# Design review: a nanobody against a Duganella HPt domain-containing protein

Target sequence: MSTAIYQAIDPAVLMRLAGDRSTFRVLAQTFMEHAPELFRQLVSALQRGDYAAIGRLSHSLKGMTTLVGADRLTAQLQALEVAARSQQPAETPELGRLFMQVLTEVTASVEDDSIAA

Starting nanobody: QVQLVESGGGLVQAGDSLRLSCAASGRTFSNYADGWFRQALGKEREFVAVISSSGGDTYYTDSVKGRFTISRDNAKNTVYLQMNSLKPEDTAVYYCARGDYDFGLFMKFEELYNYWGQGTQVTVSS

Computed backbone of the complex, before any changes:
């Protein structure tokens, strides 16, 4: 199948962790179910300057993005978490665009039978 | 912040039972999860069990299924791991952990946990 479909995630990462297609689908669907709400909460916390919430939300979302191989988004979430621990802002100018790209690619991966561990 | 303190570890014989406790204190969220992980000498830390904040959903690693039971008492903000039919391979430091958000099956991965206890040693001799 086309390798160009995945530019923001690496679905092989999740597949190796899942061990089989059935588990992969459950985990990918869990991401789709929960990550958008968590991201919305993170954006709200950023707008309020709530560093405690930024730290917790960045950490939780980073855990999920790591497991789907979303290296660029994971790096931005790591920067937010680190800055929040020091009660400082961080610049993440592509955060929203990158999150939506990751979400789109995870969604596509649910139906992609070509993904192998 | 959340603080977790494990207790109940010790030295036992194969076939014995132990009950671990994890007392949590500090601020909580409405949709969190608590888990147990363990680390044997020279090995990576591994998932054992997780329970939802309501207590309604539980997941176990295959090697403990049927022998270990995770439970909670929300009035005491305490999570338990009942370990029955203990084997020498269950020897490890056991850690409780809390994730601020319950991601279902993802909670078998330690990356999703925000707070960790100090660990309690369980040693099972043959």
């Amino acid at each position: 199948m086309s390798t160009a479909i995945y530019q923001a995630i690496d679905p092989a990462v999740l597949m190796r962790l899942a061990g089989d297609r059935s588990t992969f689908r459950v985990l990918a669907q869990t991401f789709m179910e929960h990550a958008p709400e968590l991201f919305r909460q993170l954006v709200s916390a950023l707008q309020r300057g709530d560093y405690a919430a930024i730290g917790r939300l960045s950490h939780s979302l980073k855990g999920m993005t790591t497991l789907v191989g979303a290296d660029r988004l994971t790096a931005q979430l790591q920067a937010l978490e680190v800055a929040a621990r020091s009660q400082q802002p961080a610049e993440t100018p592509e955060l929203g665009r990158l999150f939506m790209q990751v979400l789109t690619e995870v969604t596509a991966s649910v139906e992609d039978d070509s993904i192998a561990a | 912040q959340v603080q977790l303190v494990e207790s109940g570890g010790g030295l036992v014989q194969a076939g014995d039972s132990l009950r671990l406790s994890c007392a949590a204190s500090g601020r909580t969220f409405s949709n969190y999860a608590d888990g147990w992980f363990r680390q044997a000498l020279g090995k990576e830390r591994e998932f054992v069990a997780v329970i939802s904040s309501s207590g309604g959903d539980t997941y176990y690693t295959d090697s403990v299924k049927g022998r270990f039971t995770i439970s909670r008492d929300n009035a005491k903000n305490t999570v338990y791991l009942q370990m029955n039919s203990l084997k020498p391979e269950d020897t490890a430091v056991y850690y409780c952990a809390r994730g601020d958000y319950d991601f279902g099956l993802f909670m078998k991965f330690e990356e999703l946990y925000n707070y960790w206890g100090q660990g309690t040693q369980v040693t099972v001799s043959s």

The site on this HPt domain-containing protein is a helical surface. Target residues Leu17, Val26, Leu27, Phe31, Met64 and Leu67 supply hydrophobic side chains, while His34, Arg56, His59 and Ser60 add polar groups. The 126-residue nanobody approaches mainly through CDR3, with Phe29 of CDR1 resting against target Arg56. Numbering is sequential along each chain and follows no antibody scheme.

All structures and binding effects described here are computed predictions rather than measurements. Each variant is compared with the parent sequence, meaning the best design at that point.

## The CDR3 side chains facing the helices

The first replacement is phenylalanine 103 to tyrosine, at a binder ring that touches target His34, Leu38, Ser60 and Met64. For binding to the target, it is predicted to be harmful. No reliable bound arrangement emerges, though the added hydroxyl may be costly to bury here.

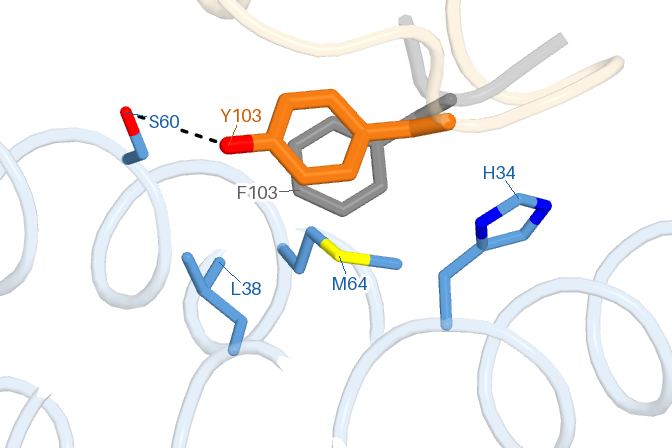
Phenylalanine 103 to tyrosine, with the old side chain gray, the new one orange, and target His34, Leu38, Ser60 and Met64 blue. The close-ups each come from a single predicted structure, whose polar contacts are dashed; only those that persist from model to model count as bonds in the text.

Leucine 112 to phenylalanine alters a binder residue lying against target Gly63 and Met64. The replacement weakens predicted binding, and the new contacts are uncertain. Glycine lets a neighbor come close to the helix backbone, where a rigid ring may not fit.

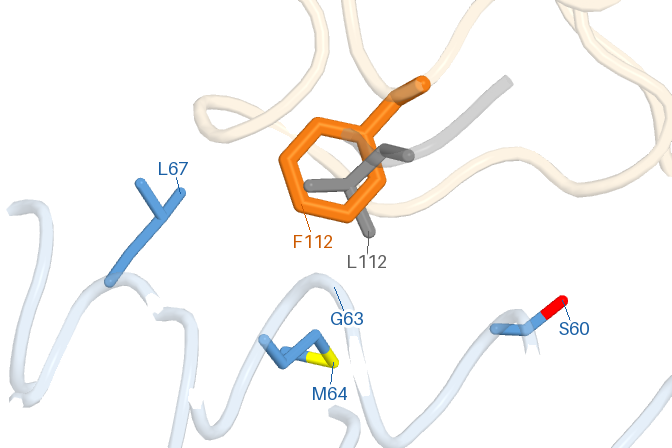
Leucine 112 to phenylalanine, beside target Ser60, Gly63, Met64 and Leu67.

Binder Tyr101 hydrogen bonds to target His34 and leans on both His34 and Leu38. Changing tyrosine 101 to leucine is expected to decrease affinity. The variant cannot be placed with confidence; leucine lacks both the ring and the hydroxyl, so either loss could matter.

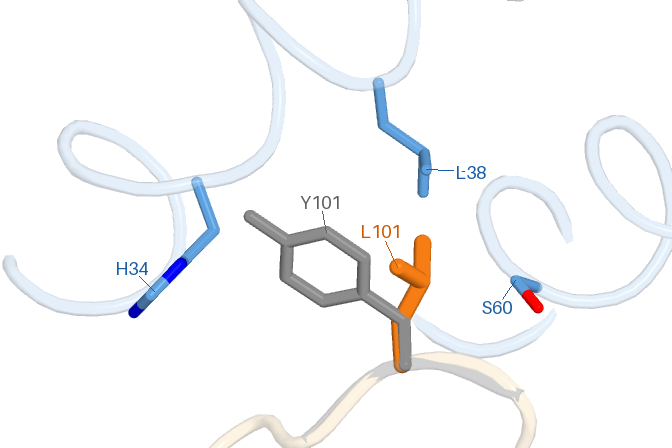
Tyrosine 101 to leucine, overlaid on the parent's pose near target His34, Leu38 and Ser60.

Tyrosine 101 to phenylalanine removes only the hydroxyl from that same side chain. This binder is predicted to stick about as well as the parent sequence, which is retained. Phe101 meets target Leu38, Leu57 and Ser60 without the His34 hydrogen bond, and packing lapses between binder Asp100 and target Arg56 and between binder Asn114 and target His59. Together, the two variants suggest that the ring matters more than the hydroxyl.

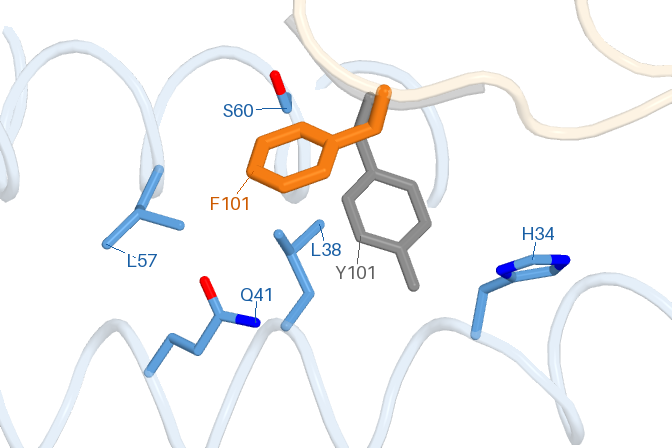
Tyrosine 101 to phenylalanine, among target His34, Leu38, Gln41, Leu57 and Ser60.

Phenylalanine 109 to leucine changes the binder's contact with three target leucines, Leu17, Leu27 and Leu67. The computed effect on binding is unfavorable. There is no dependable model of the complex, but a smaller side chain plausibly cannot span all three.

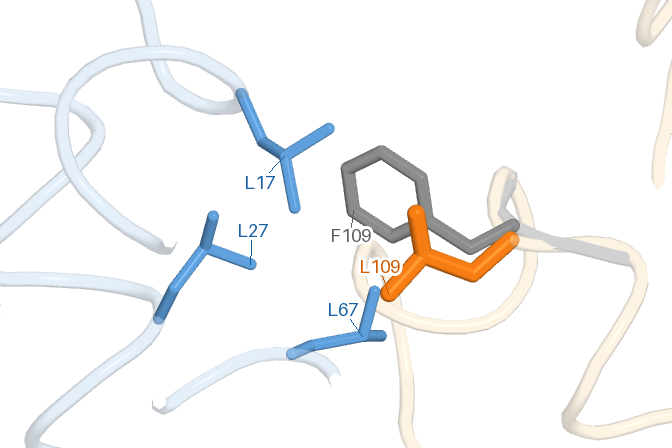
Phenylalanine 109 to leucine, overlaid on the parent's pose with target Leu17, Leu27 and Leu67.

Binder Phe106 sits among target Leu27, Thr30, Met64 and Leu67. Changing phenylalanine 106 to serine weakens modelled binding and leaves the pose unresolved. A small polar residue probably leaves this largely hydrophobic patch uncovered.

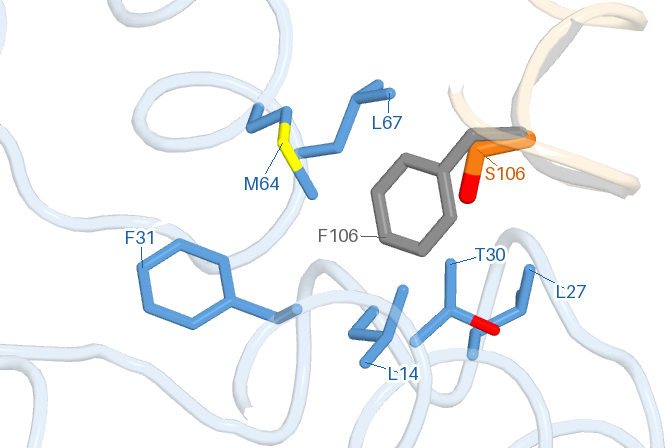
Phenylalanine 106 to serine, overlaid on the parent's pose near target Leu27, Thr30, Met64 and Leu67.

Phenylalanine 106 to isoleucine offers the same target residues a branched aliphatic group. Introducing it decreases predicted affinity, again without a trustworthy pose. Hydrophobicity alone seems insufficient, and both replacements point to a need for the ring's size or flat shape.

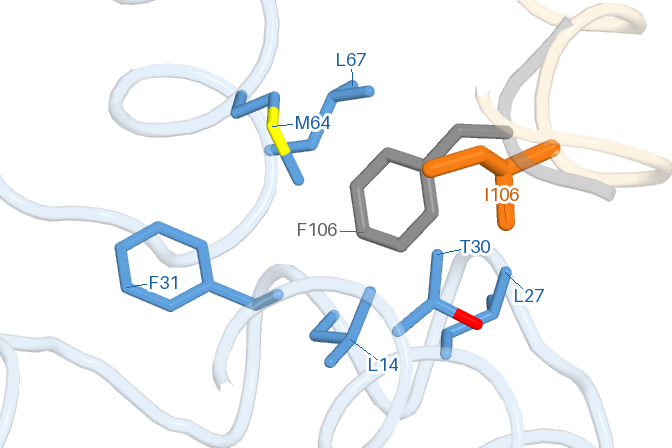
Phenylalanine 106 to isoleucine, overlaid on the parent's pose near target Leu27, Thr30, Met64 and Leu67.

## Polar and charged positions around the site

Aspartate 100 to methionine replaces a binder residue that lies against target Arg56 and forms a salt bridge with it. For binding, the change is predicted to be detrimental. Methionine's contacts are uncertain, but losing the charge pair is a likely cause.

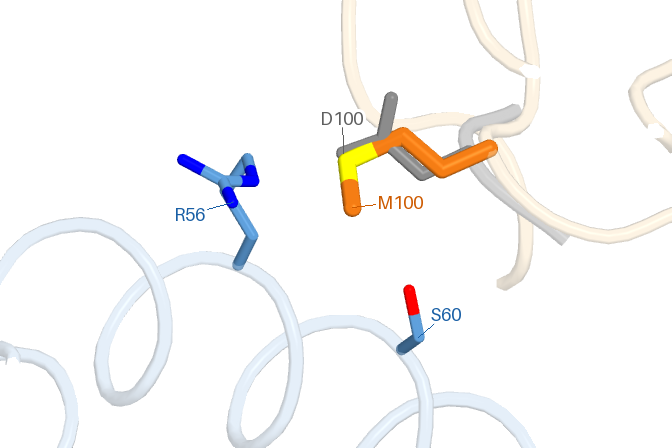
Aspartate 100 to methionine, beside target Arg56 and Ser60.

In the binder's CDR1, arginine 27 to asparagine changes a residue with no consistent target contact. It weakens computed binding, and no clear pose is found. The contacts do not explain this result. The parent sequence is still the starting nanobody.

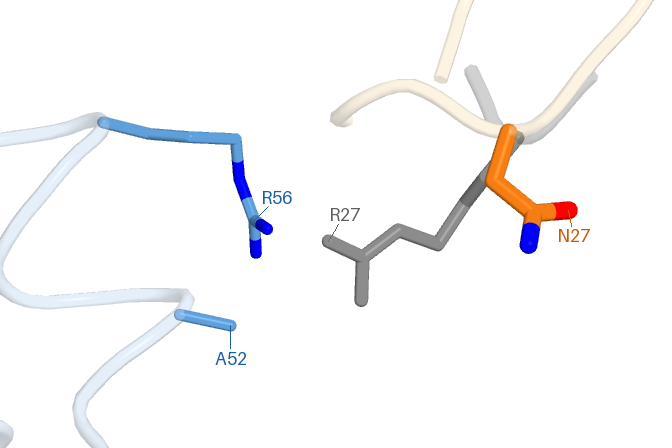
Arginine 27 to asparagine, with target Ala52 and Arg56.

Binder Glu111 only grazes target His59, Gly63 and Leu67. Changing glutamate 111 to isoleucine greatly increases predicted affinity, and this variant becomes the parent sequence. Ile111 settles against target Gly63, Thr66 and Leu67. Binder Phe106 also reaches target Leu14, and binder Leu112 reaches target Leu67, while Asp100 and Asn114 lose their packing against target Arg56 and His59, respectively. The likely gain comes from exchanging a carboxylate, which is costly to strip of water, for a hydrocarbon that covers a mostly nonpolar surface.

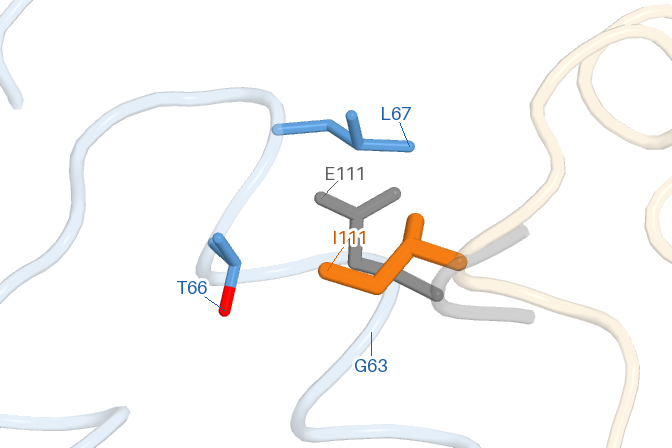
Glutamate 111 to isoleucine, beside target Gly63, Thr66 and Leu67.

Tyrosine 115 to aspartate puts a negative charge at a binder position that has no stable contact with the target. The binder bearing it is expected to stick better than the parent sequence, so Asp115 is carried forward with Ile111. Asp115 forms a salt bridge with target Arg56, and the bridge from binder Asp100 seen at the start reappears. Better charge complementarity around that arginine probably accounts for the gain.

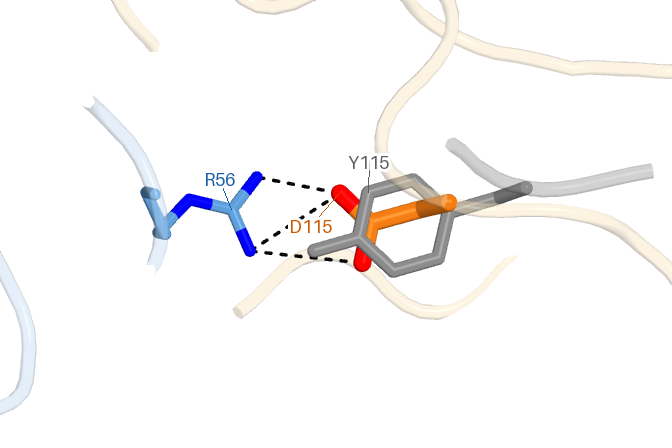
Tyrosine 115 to aspartate, with target Arg56.

## The hydrophobic stretch of CDR3

Leucine 112 to aspartate changes a binder residue that now touches target Gly63, Met64 and Leu67. For predicted binding, this is very harmful. The complex is poorly defined, plausibly because a charge now faces nonpolar surface. With the phenylalanine result, this suggests a preference for a medium-sized aliphatic residue.

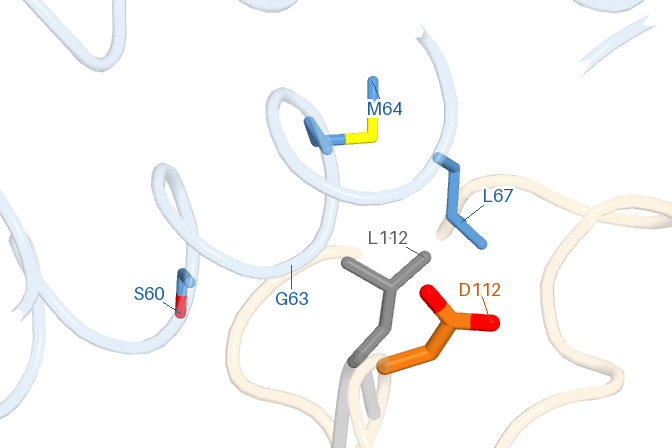
Leucine 112 to aspartate, overlaid on the parent's pose with target Ser60, Gly63, Met64 and Leu67.

Phenylalanine 103 to leucine revisits the binder ring against target His34, Leu38, Ser60 and Met64. It strengthens modelled binding and joins Ile111 and Asp115 in the parent sequence. Leu103 keeps all those contacts except Ser60. Binder Tyr101 gains contact with target Arg56, while binder Leu112 loses target Met64 and Leu67. Leucine may fit this space more comfortably while staying nonpolar, although the contacts alone do not account for the improvement.

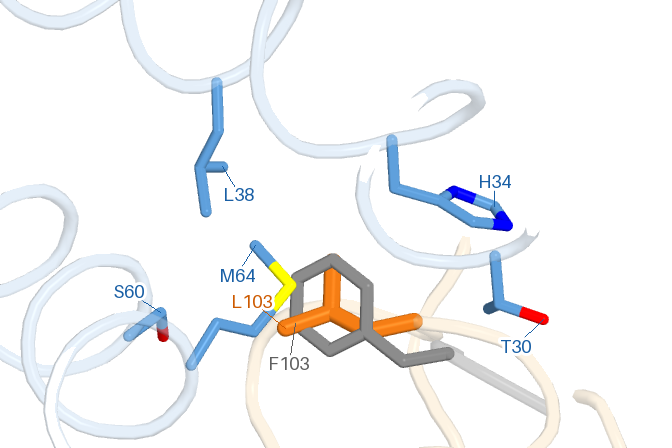
Phenylalanine 103 to leucine, among target Thr30, His34, Leu38, Ser60 and Met64.

Binder Leu105 rests on target Val26 and Leu27. Changing leucine 105 to isoleucine leaves predicted affinity essentially unchanged, so leucine stays. Ile105 keeps both contacts and adds target Thr30, which suggests that either branching pattern fits at this size.

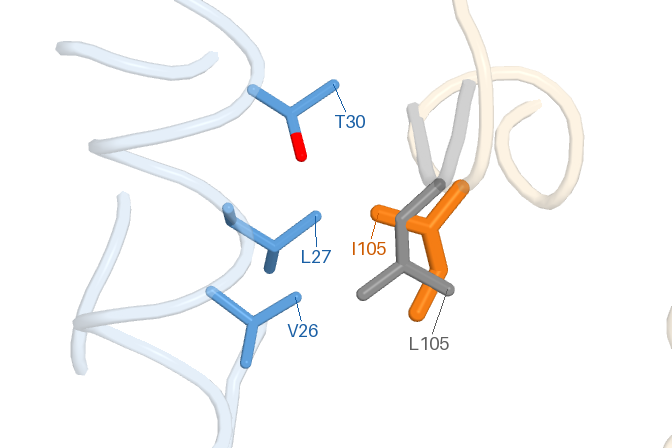
Leucine 105 to isoleucine, beside target Val26, Leu27 and Thr30.

Isoleucine 111 to tryptophan enlarges the binder side chain covering target Gly63, Thr66 and Leu67. This binder is predicted to stick far worse than the parent sequence. Trp111 retains only Leu67, and a new backbone hydrogen bond between binder Asp102 and target His34 evidently does not compensate. The indole is probably too bulky to lie close to the helix as isoleucine does.

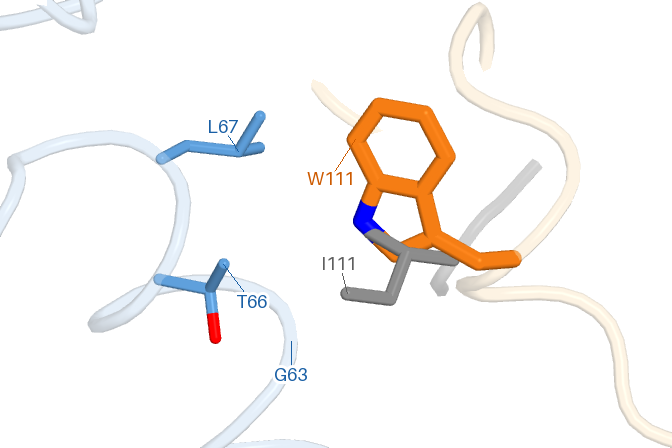
Isoleucine 111 to tryptophan, beside target Gly63, Thr66 and Leu67.

Leucine 103 to aspartate places a carboxylate where the binder meets target His34, Leu38 and Met64. The computed effect on binding is severely damaging, and no credible pose remains. As with tyrosine here, burying a polar group is the likely penalty, presumably greater for a full charge.

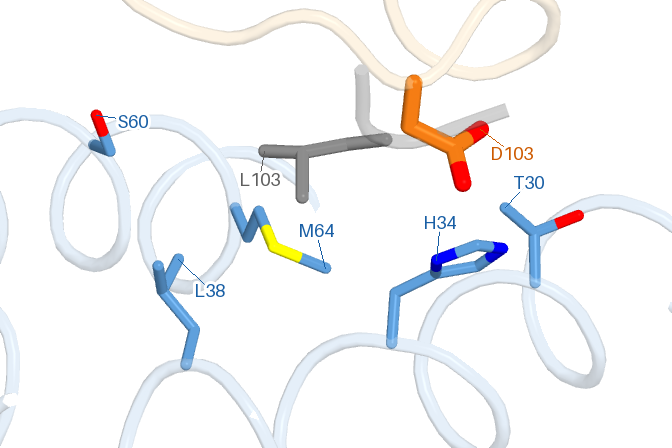
Leucine 103 to aspartate, among target Thr30, His34, Leu38, Ser60 and Met64.

Leucine 105 to phenylalanine brings a ring to the binder's contact with target Val26 and Leu27. It sharply weakens predicted binding, and the ring's placement is unknown. Since isoleucine is tolerated, excess size or an unsuitable shape is the probable cause.

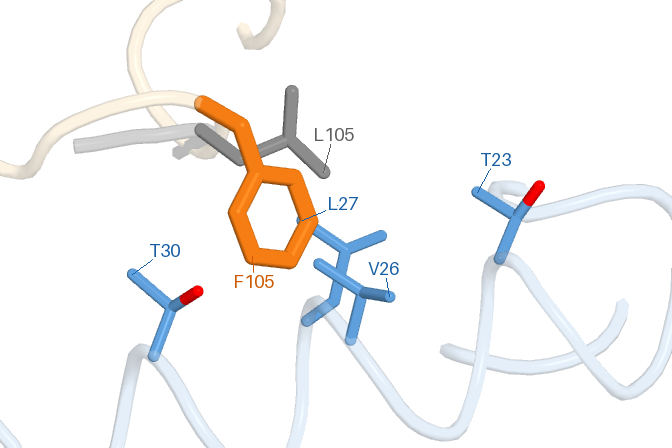
Leucine 105 to phenylalanine, overlaid on the parent's pose with target Thr23, Val26, Leu27 and Thr30.

Phenylalanine 109 to aspartate replaces the binder ring spanning target Leu17, Leu27 and Leu67. Introducing it greatly decreases expected affinity and yields no settled complex. Aspartate probably lacks reach, as leucine seems to, and also sets a charge against hydrocarbon.

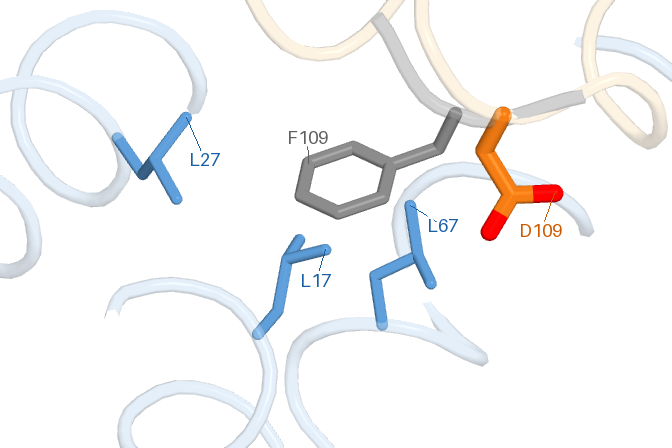
Phenylalanine 109 to aspartate, with target Leu17, Leu27 and Leu67.

## The interface as a whole

The best design combines glutamate 111 to isoleucine, tyrosine 115 to aspartate and phenylalanine 103 to leucine. Its predicted binding is far better than that of the starting nanobody, and its interface is modelled with confidence.

Final nanobody: QVQLVESGGGLVQAGDSLRLSCAASGRTFSNYADGWFRQALGKEREFVAVISSSGGDTYYTDSVKGRFTISRDNAKNTVYLQMNSLKPEDTAVYYCARGDYDLGLFMKFEILYNDWGQGTQVTVSS

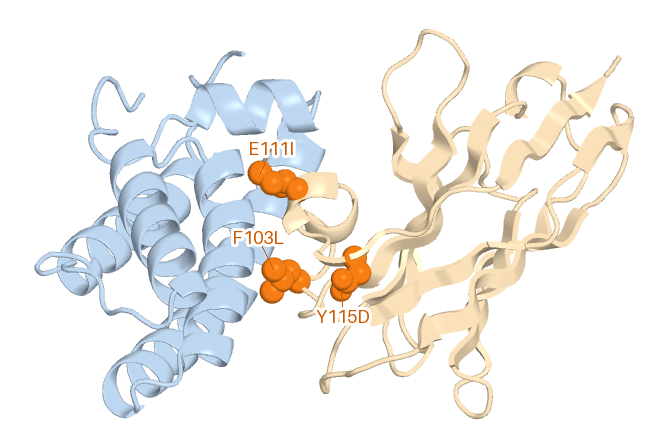
The final complex, with the target pale blue, the binder pale orange, and side chains that differ from the start as orange spheres.

The predictions favor a hydrophobic CDR3 face whose side chains are closely matched in size to the helices. Aromatic rings are preferred at three binder positions. In the final model, Tyr101 lies against target Leu38, Arg56, Leu57 and Ser60, and its hydroxyl appears dispensable. Phe106 covers target Leu27, Thr30, Phe31, Met64 and Leu67, while Phe109 bridges target Leu17, Leu27 and Leu67.

Medium-sized aliphatic residues are favored at the other central binder positions: leucine at 103 against target His34, Leu38 and Met64; leucine or isoleucine at 105 against target Val26 and Leu27; and isoleucine at 111 with leucine at 112 around target Gly63. Near target Arg56, which binder Phe29 still touches, the predictions favor aspartates at 100 and 115. Their salt bridges are not among the final model's consistent contacts, so that explanation is less secure than the packing.

The predictions argue against aspartate at binder positions 103, 109 and 112, against a hydroxyl-bearing ring at 103, and against giving up the rings at 101, 106 and 109. They also disfavor aromatic bulk at 105, 111 and 112, where compact nonpolar side chains appear to fit this target best.